# Side-chain replacements in a minibinder for an archaeal tRNA methyltransferase

The target is archaeal tRNA(Phe) 7-((3-amino-3-carboxypropyl)-4-demethylwyosine(37)-N(4))-methyltransferase: MSFDTDKQKTLKKMLSNDKSNKGSVDKPIQNLLDKINTLDDYYTTSSCSGRIILIKIPESGSKKDTNFLLRTHELANADELITLIHKLKELETVWLRQEPVILHVAARTLKDASKLLRLVRIIGFKRCGLFEVEKRFLMELVSTEKIDAIIAKDGEVLVSDKYIRVLVEEANKRLKRTWEKTKKLEKELSTIK

The starting binder has 63 residues: NRILLDIFEDDNTVILYVYDDDGDDDDEYLESVMKHDDDDDDDFDEKMLSAARKLIEIFRRRR

Predicted structure:
Amino acid sequence: MSFDTDKQKTLKKMLSNDKSNKGSVDKPIQNLLDKINTLDDYYTTSSCSGRIILIKIPESGSKKDTNFLLRTHELANADELITLIHKLKELETVWLRQEPVILHVAARTLKDASKLLRLVRIIGFKRCGLFEVEKRFLMELVSTEKIDAIIAKDGEVLVSDKYIRVLVEEANKRLKRTWEKTKKLEKELSTIK
Amino acid sequence: NRILLDIFEDDNTVILYVYDDDGDDDDEYLESVMKHDDDDDDDFDEKMLSAARKLIEIFRRRR
């Protein structure tokens, strides 16, 4: 199937999936997605604008939606997290995570992928590369902003309220930083034809 | 755990870099260096793609 056909099919699918309500503050990432998809030689296949989550991770490592105690694409409120953490029951093990912007982008050619990889590297996306080069040229573009901190083990909160407030402040700083990188990429995409 | 291909380009040099993105700082990697004459290598993009696919296969077999 041709690149142009795959692109149109993917964009149609994304339009129908936009009705899922994944957050009201995805506007900065949406503008970036729109700009990438306007370029002839690229299209986006998935994305996340970055988030802060409070999650219970079972010993098996299996992730489920019911494991999310909080999931936000906005700046977090420390009082809200402290309240949730103080309601933990026995046997719950909980992590606070901050995740950066993640983009999956298809390129028409390997050289087109190389151009975008170079651009995002200059901006500060470091864990990037092609994960598919056979059927399509698919890239994962990930920024560096990350926190992964254990909060409670087996129902026992391991940290003070003061520690949680600092951790939320640091997570919010990093979430802002990942948004700044998405806006910088949006601006710099004008250098790609 | 994904295998990622990154590409670094300089004037006449392309570095293909394959690594394992498992979230660990001590990832294993392979690289391959290719040289390109700006004037006369019409099939360089095909050579680069072939090299990239081979490098990924070699890395995958080492795992």
């Amino acid at each position: 199937m041709s690149f142009d056909t795959d692109k149109q099919k993917t964009l149609k699918k994304m339009l129908s999936n936009d009705k899922s309500n994944k957050g009201s503050v995805d506007k900065p990432i949406q503008n970036l997605l729109d700009k990438i998809n306007t370029l002839d030689d690229y299209y986006t296949t998935s994305s996340c604008s970055g988030r802060i989550i409070l999650i219970k991770i079972p010993e098996s490592g299996s992730k489920k939606d019911t494991n999310f105690l909080l999931r936000t694409h906005e700046l977090a409120n420390a009082d809200e997290l402290i309240t949730l953490i103080h309601k933990l029951k026995e046997l719950e093990t909980v992590w606070l995570r901050q995740e950066p912007v993640i983009l999956h982008v298809a390129a028409r050619t390997l050289k087109d992928a190389s151009k975008l990889l170079r651009l995002v590297r200059i901006i500060g996306f470091k864990r990037c590369g092609l994960f598919e080069v056979e059927k399509r040229f698919l890239m994962e573009l990930v920024s560096t902003e990350k926190i992964d901190a254990i909060i409670a083990k087996d129902g026992e909160v391991l940290v003070s309220d003061k520690y949680i407030r600092v951790l939320v402040e640091e997570a919010n700083k990093r979430l802002k930083r990942t948004w700044e990188k998405t806006k910088k990429l949006e601006k710099e995409l004008s250098t790609i034809k | 755990n994904r295998i990622l291909l990154d590409i670094f380009e300089d004037d006449n040099t392309v570095i293909l870099y394959v690594y394992d993105d498992d979230g660990d700082d001590d990832d294993e990697y392979l690289e391959s260096v290719m040289k390109h004459d700006d004037d006369d290598d019409d099939d360089f993009d095909e050579k680069m793609l072939s090299a990239a696919r081979k490098l990924i296969e070699i890395f995958r077999r080492r795992r």

The target site combines a helical face (Leu110, Lys111, Ser114, Leu117, Arg118, Arg121), strand residues (Cys128 to Phe131, Phe137, Glu140) and a loop (Val133, Glu134). The binder lays its first strand alongside target Leu130, while its helix reaches Leu110 and the loop. Throughout, residues numbered above 100 belong to the target, and the rest to the binder.

Every structure and outcome here is computed, and none is measured. Each design is made from, and compared with, the best so far, called the reference.

## Design 1: E9H and G23D

Binder Glu9 hydrogen-bonds to target Ser114, and Gly23, in a loop, grazes Arg127. Replacing both is predicted to be severely damaging, and no reliable complex emerges. Histidine removes a negative charge near the target's basic helix, while aspartate restricts a flexible backbone, so either could be responsible.

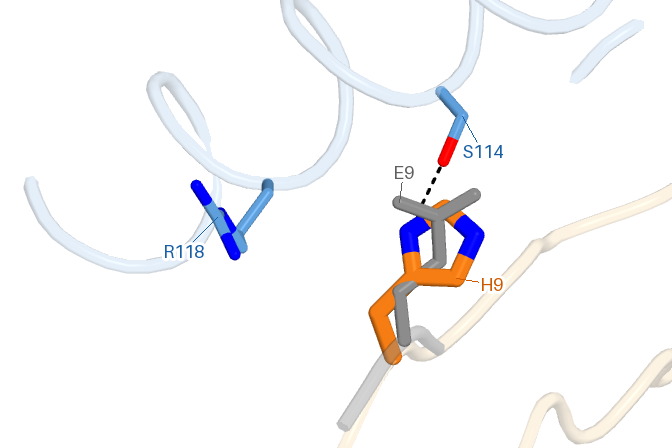
E9H near target Ser114 and Arg118, with the old side chain gray, the new one orange and target residues blue. Here and below, any dashes link polar atoms that lie close in one sampled model; the description keeps to bonds found in a majority of the models.

## Design 2: R2Y and L4V

Arg2 hydrogen-bonds to target His104, lies against Phe131 and forms a salt bridge with Glu140. Leu4 covers Gly129 and Phe131. The pair is predicted to be highly damaging, leaving the binder's placement uncertain. Tyrosine cannot keep the salt bridge, and the shorter valine may fall short of the surface leucine covers.

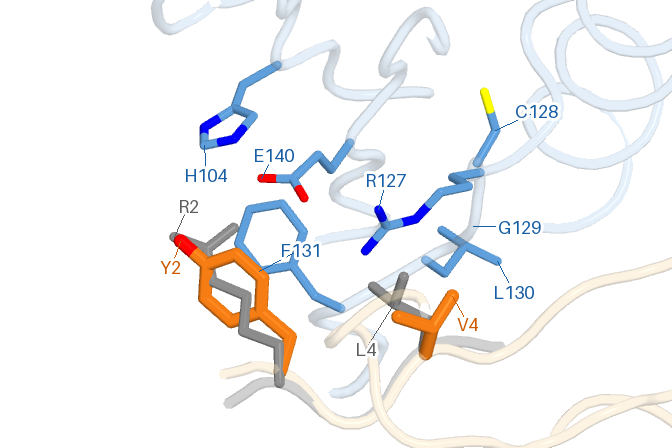
R2Y and L4V with target His104, Gly129, Phe131 and Glu140.

## Design 3: R2Y, D6E and F8L

Arg2 bridges to target Glu140, Asp6 pairs with Arg121, and Phe8 rests against that same arginine. Strong damage is predicted, with no dependable binding arrangement. Besides the lost charge at position 2, a longer acid and a missing ring might loosen the hold on Arg121.

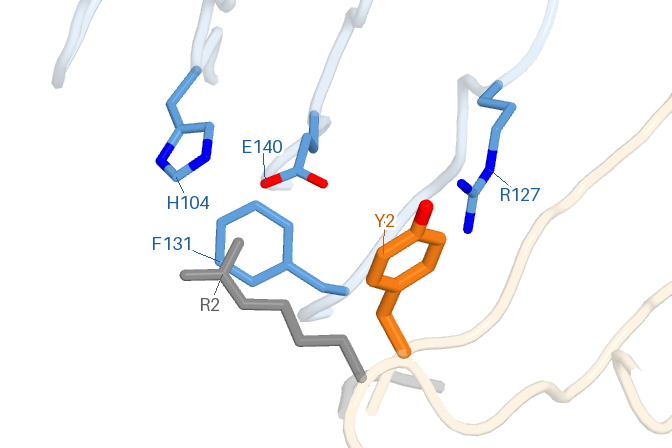
R2Y beside target His104, Phe131 and Glu140.

## Design 4: R2Y, Y19I and R53K

Alongside Arg2, this design changes Tyr19, which hydrogen-bonds to the target's Cys128 backbone, and Arg53, which lies along Val133 and Glu134, bonds to their backbone and pairs with the Glu134 carboxylate. The combination is predicted to be very damaging and yields no trustworthy complex. Isoleucine lacks the hydroxyl, and lysine keeps the charge but offers fewer hydrogen-bonding directions. R2Y has failed in each combination, which casts suspicion on it without isolating it.

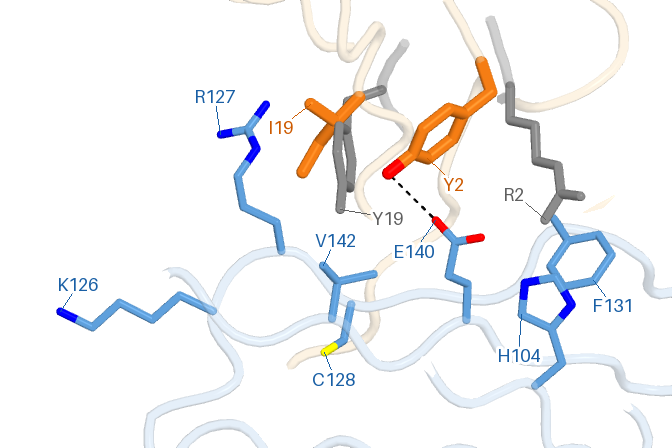
R2Y and Y19I near target His104, Cys128, Phe131 and Glu140.

## Design 5: E9R and R53N

Glu9 bonds to target Ser114, and Arg53 holds the Val133–Glu134 loop. These replacements are predicted to be severely damaging; the binder finds no convincing position. Arginine at position 9 may be repelled by Lys111 and Arg118, and asparagine is probably too short to span the loop.

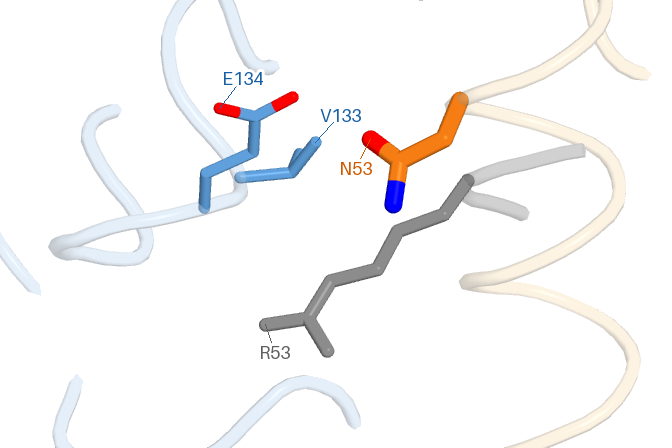
R53N facing target Val133 and Glu134.

## Design 6: D20M and L49V

Asp20 has no lasting target contact, while Leu49 sits against target Leu110 and Phe137. The change is predicted to be advantageous, and this design becomes the reference.

Val49 keeps both hydrophobic partners, Met20 makes a backbone hydrogen bond with Arg127, and Met48 now also reaches Lys111. The smaller valine may let the helix settle differently, or removing an acid from an acid-rich stretch may steady the binder. The two effects cannot be separated.

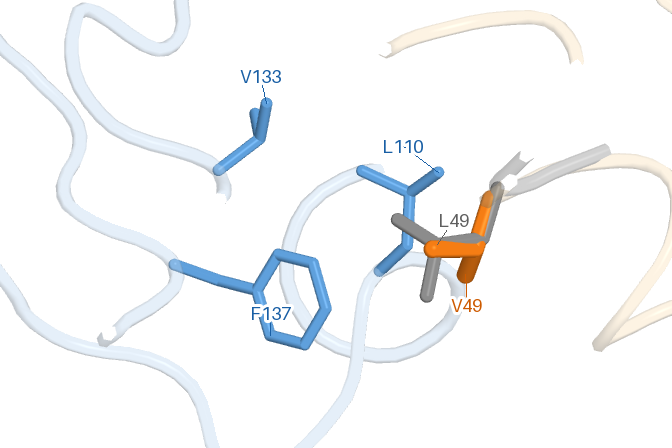
L49V among target Leu110, Val133 and Phe137.

## Design 7: G23Y and M48I

Gly23 brushes target Arg127, and Met48 lies across Leu110 and Lys111. The prediction is heavily damaging, with no credible complex. Tyrosine may not suit a loop shaped around glycine, and branched isoleucine lacks methionine's flexible reach. The reference keeps both original residues.

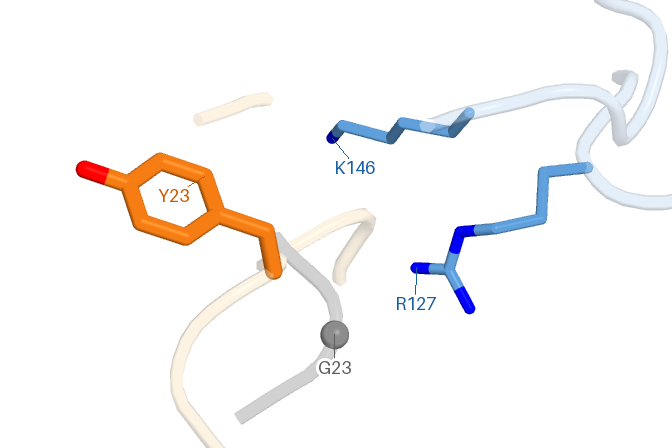
G23Y overlaid on the reference pose, near target Arg127 and Lys146.

## Design 8: G23Q and A52Q

Gly23 and Ala52 only skim the target, at Arg127 and Leu110 respectively. Two glutamines are predicted to be very damaging, and the docking becomes unreliable. A light contact need not mean spare room: Gln52 may crowd a hydrophobic patch with a polar amide, and the loop again loses its glycine.

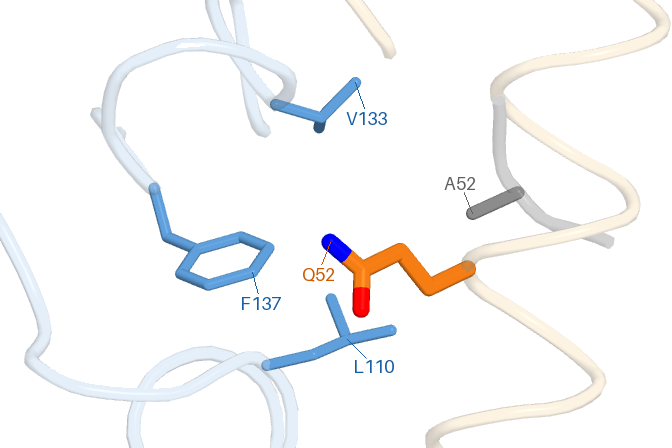
A52Q near target Leu110, Val133 and Phe137.

## Design 9: L4M and S32V

Leu4 covers target Gly129 and Phe131, whereas Ser32, in the third strand, makes no persistent target contact. Together the replacements are predicted to be advantageous, and both enter the reference.

Met4 keeps leucine's partners and adds Leu130, which Ile7 now touches too, although Tyr19 loses its bond to Cys128. Flexible methionine may follow the target strand more closely. Val32 stays off the interface but could contribute, since valine favors strands.

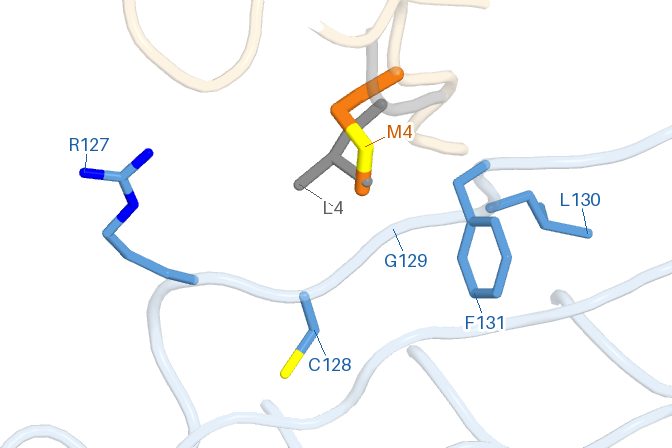
L4M along the target segment from Arg127 to Phe131.

## Design 10: R2A, I7F and E9S

In the current reference, Arg2 contacts target Phe131 and Glu140. Ile7 nestles among Leu110, Ser114 and Leu130 and makes a backbone hydrogen bond with Arg121, while Glu9 forms salt bridges with Lys111 and Arg118. Changing all three is predicted to be severely damaging, with no well-defined complex. Alanine and serine give up the charge pairs, and phenylalanine may overfill isoleucine's niche.

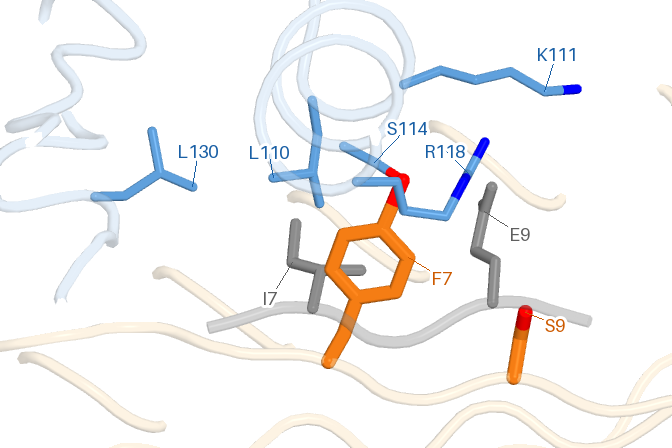
I7F and E9S with target Leu110, Lys111, Ser114, Arg118 and Leu130.

## Design 11: I7K and I56D

Ile7 lies between target Leu110 and Leu130, and Ile56 leans on Val133. The outcome is predicted to be highly damaging, and the binder cannot be placed with confidence. Both replacements put charges against nonpolar surfaces, where shedding water is likely to be costly.

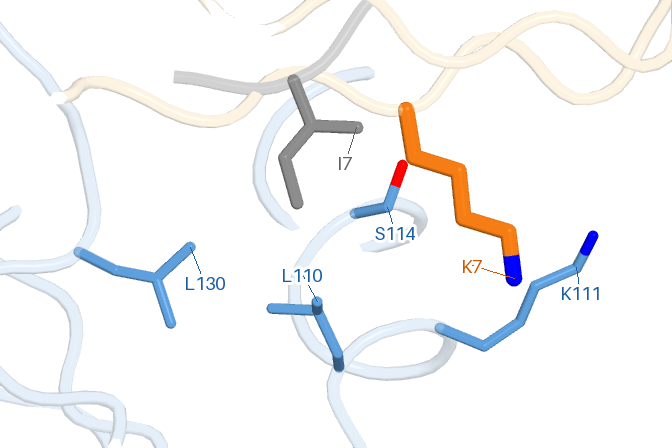
I7K superimposed on the reference pose, with target Leu110, Lys111, Ser114 and Leu130.

## Design 12: Y19M, D45H and I56V

Tyr19 now only grazes target Cys128, Asp45 lightly meets Lys111, and Ile56 rests on Val133. This set is predicted to be damaging, though less drastically, and is not kept.

His45 gains packing against Leu110 and Lys111, but Met19 drifts out of contact, Val56 scarcely reaches Val133, and Glu9 loses its salt bridge to Lys111. Those losses apparently outweigh the new packing.

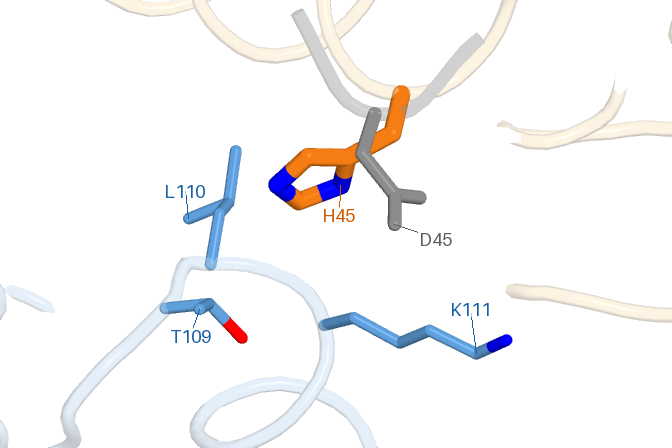
D45H beside target Thr109, Leu110 and Lys111.

## Design 13: E9G, D21E and A52I

Glu9 pairs with target Lys111 and Arg118. Asp21 pairs with Arg127 but sits near the like-charged Glu140, and Ala52 skims Leu110. Severe damage is predicted, without a reliable complex. Glycine removes salt bridges and may weaken the strand, while isoleucine may be too bulky at position 52. The part played by D21E is unclear.

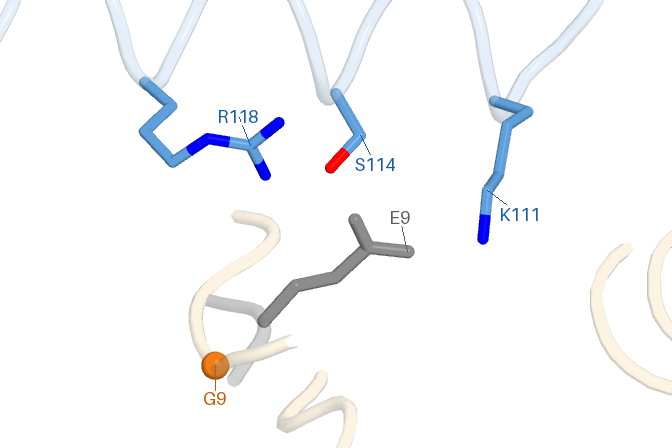
E9G overlaid on the reference pose, near target Lys111, Ser114 and Arg118.

## Design 14: D6N, D21E and R63Q

Asp6 and Asp21 form salt bridges with target Arg121 and Arg127 respectively, and the terminal Arg63 has no regular target partner. These replacements are predicted to be advantageous, giving a new reference.

Asn6 hydrogen-bonds to both Arg121 and the Cys128 backbone, plausibly because an amide can donate as well as accept. Glu21 loses the Arg127 bridge and remains near Glu140, Gln63 stays off the target, and Met4 loses Leu130. D6N offers the clearest explanation, although it is not tested alone. D21E is evidently tolerated in this company.

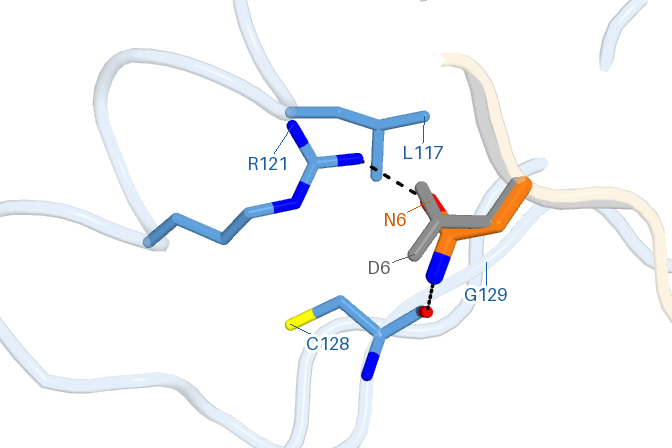
D6N among target Leu117, Arg121, Cys128 and Gly129.

## Design 15: L5M and R53N

Leu5 meets target Leu130 through both side-chain packing and a backbone-to-backbone hydrogen bond, and Arg53 grips Val133 and Glu134. The pair is predicted to be strongly damaging and is dropped.

Met5 keeps the backbone bond but loses the packing. Asn53 only brushes the loop, without the hydrogen bonds or salt bridge, and Met48 loses Lys111. As in design 5, asparagine seems a poor substitute for a long, charged side chain, though L5M may share the blame.

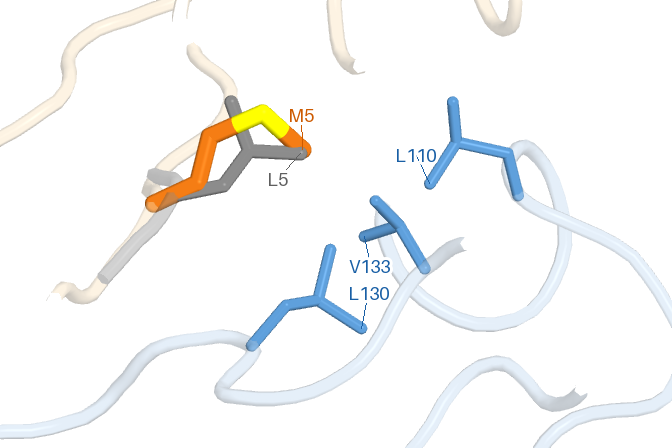
L5M near target Leu110, Leu130 and Val133.

## Design 16: L5V and D45A

Leu5 lies against target Leu130, and Asp45 sits at the fringe of Lys111. Shortening both is predicted to be damaging, so the reference stands.

Val5 retains the backbone bond and packing, Met4 regains Leu130, and Ala45 falls out of contact. These contacts do not readily explain the decline; a looser fit or weaker attraction to Lys111 is possible.

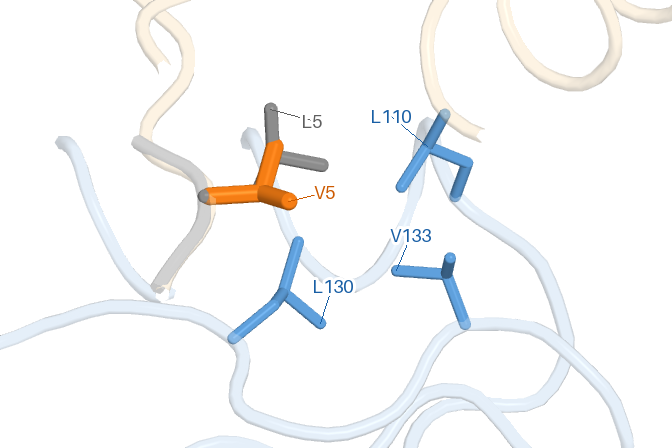
L5V with target Leu110, Leu130 and Val133.

## The final binder

Design 14 is the best overall, carrying L4M, D6N, D20M, D21E, S32V, L49V and R63Q. It is predicted to be far better than the start, with a confidently modelled interface.

Its sequence is: NRIMLNIFEDDNTVILYVYMEDGDDDDEYLEVVMKHDDDDDDDFDEKMVSAARKLIEIFRRRQ

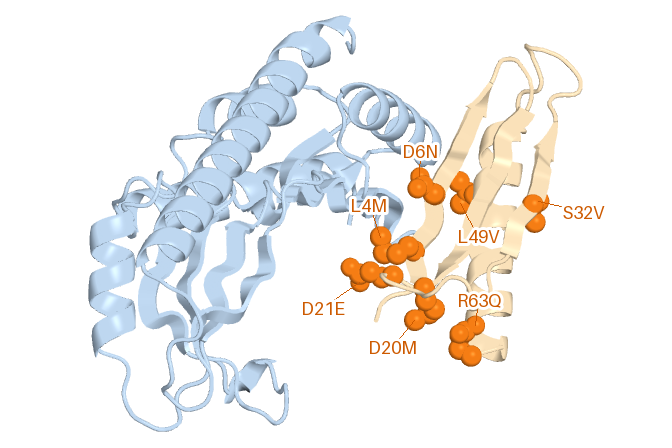
The final complex, with the target pale blue, the binder pale orange and side chains that differ from the start as orange spheres.

## What this target wants

The predictions favor a binder strand that pairs its backbone with target Leu130 and presents nonpolar side chains: methionine at position 4 over Gly129 and Phe131, leucine at 5 against Leu130, and isoleucine at 7 between Leu110 and Leu130. The helix extends this cover, with Met48 and Val49 on Leu110 and Ile56 on Val133.

Around that core, the favored binder has Arg2 facing Glu140, Glu9 facing Lys111, and Arg53 long enough to reach both the backbone and the charge of the Val133–Glu134 loop. Target Arg121 is met by Phe8 and by Asn6, whose amide also reaches Cys128.

The predictions disfavor charges at positions 7 and 56, larger residues at Gly23 and Ala52, and substitutes for Arg2, Leu5, Glu9 or Arg53. Because every design combines replacements, each of these preferences is an inference from groups of changes.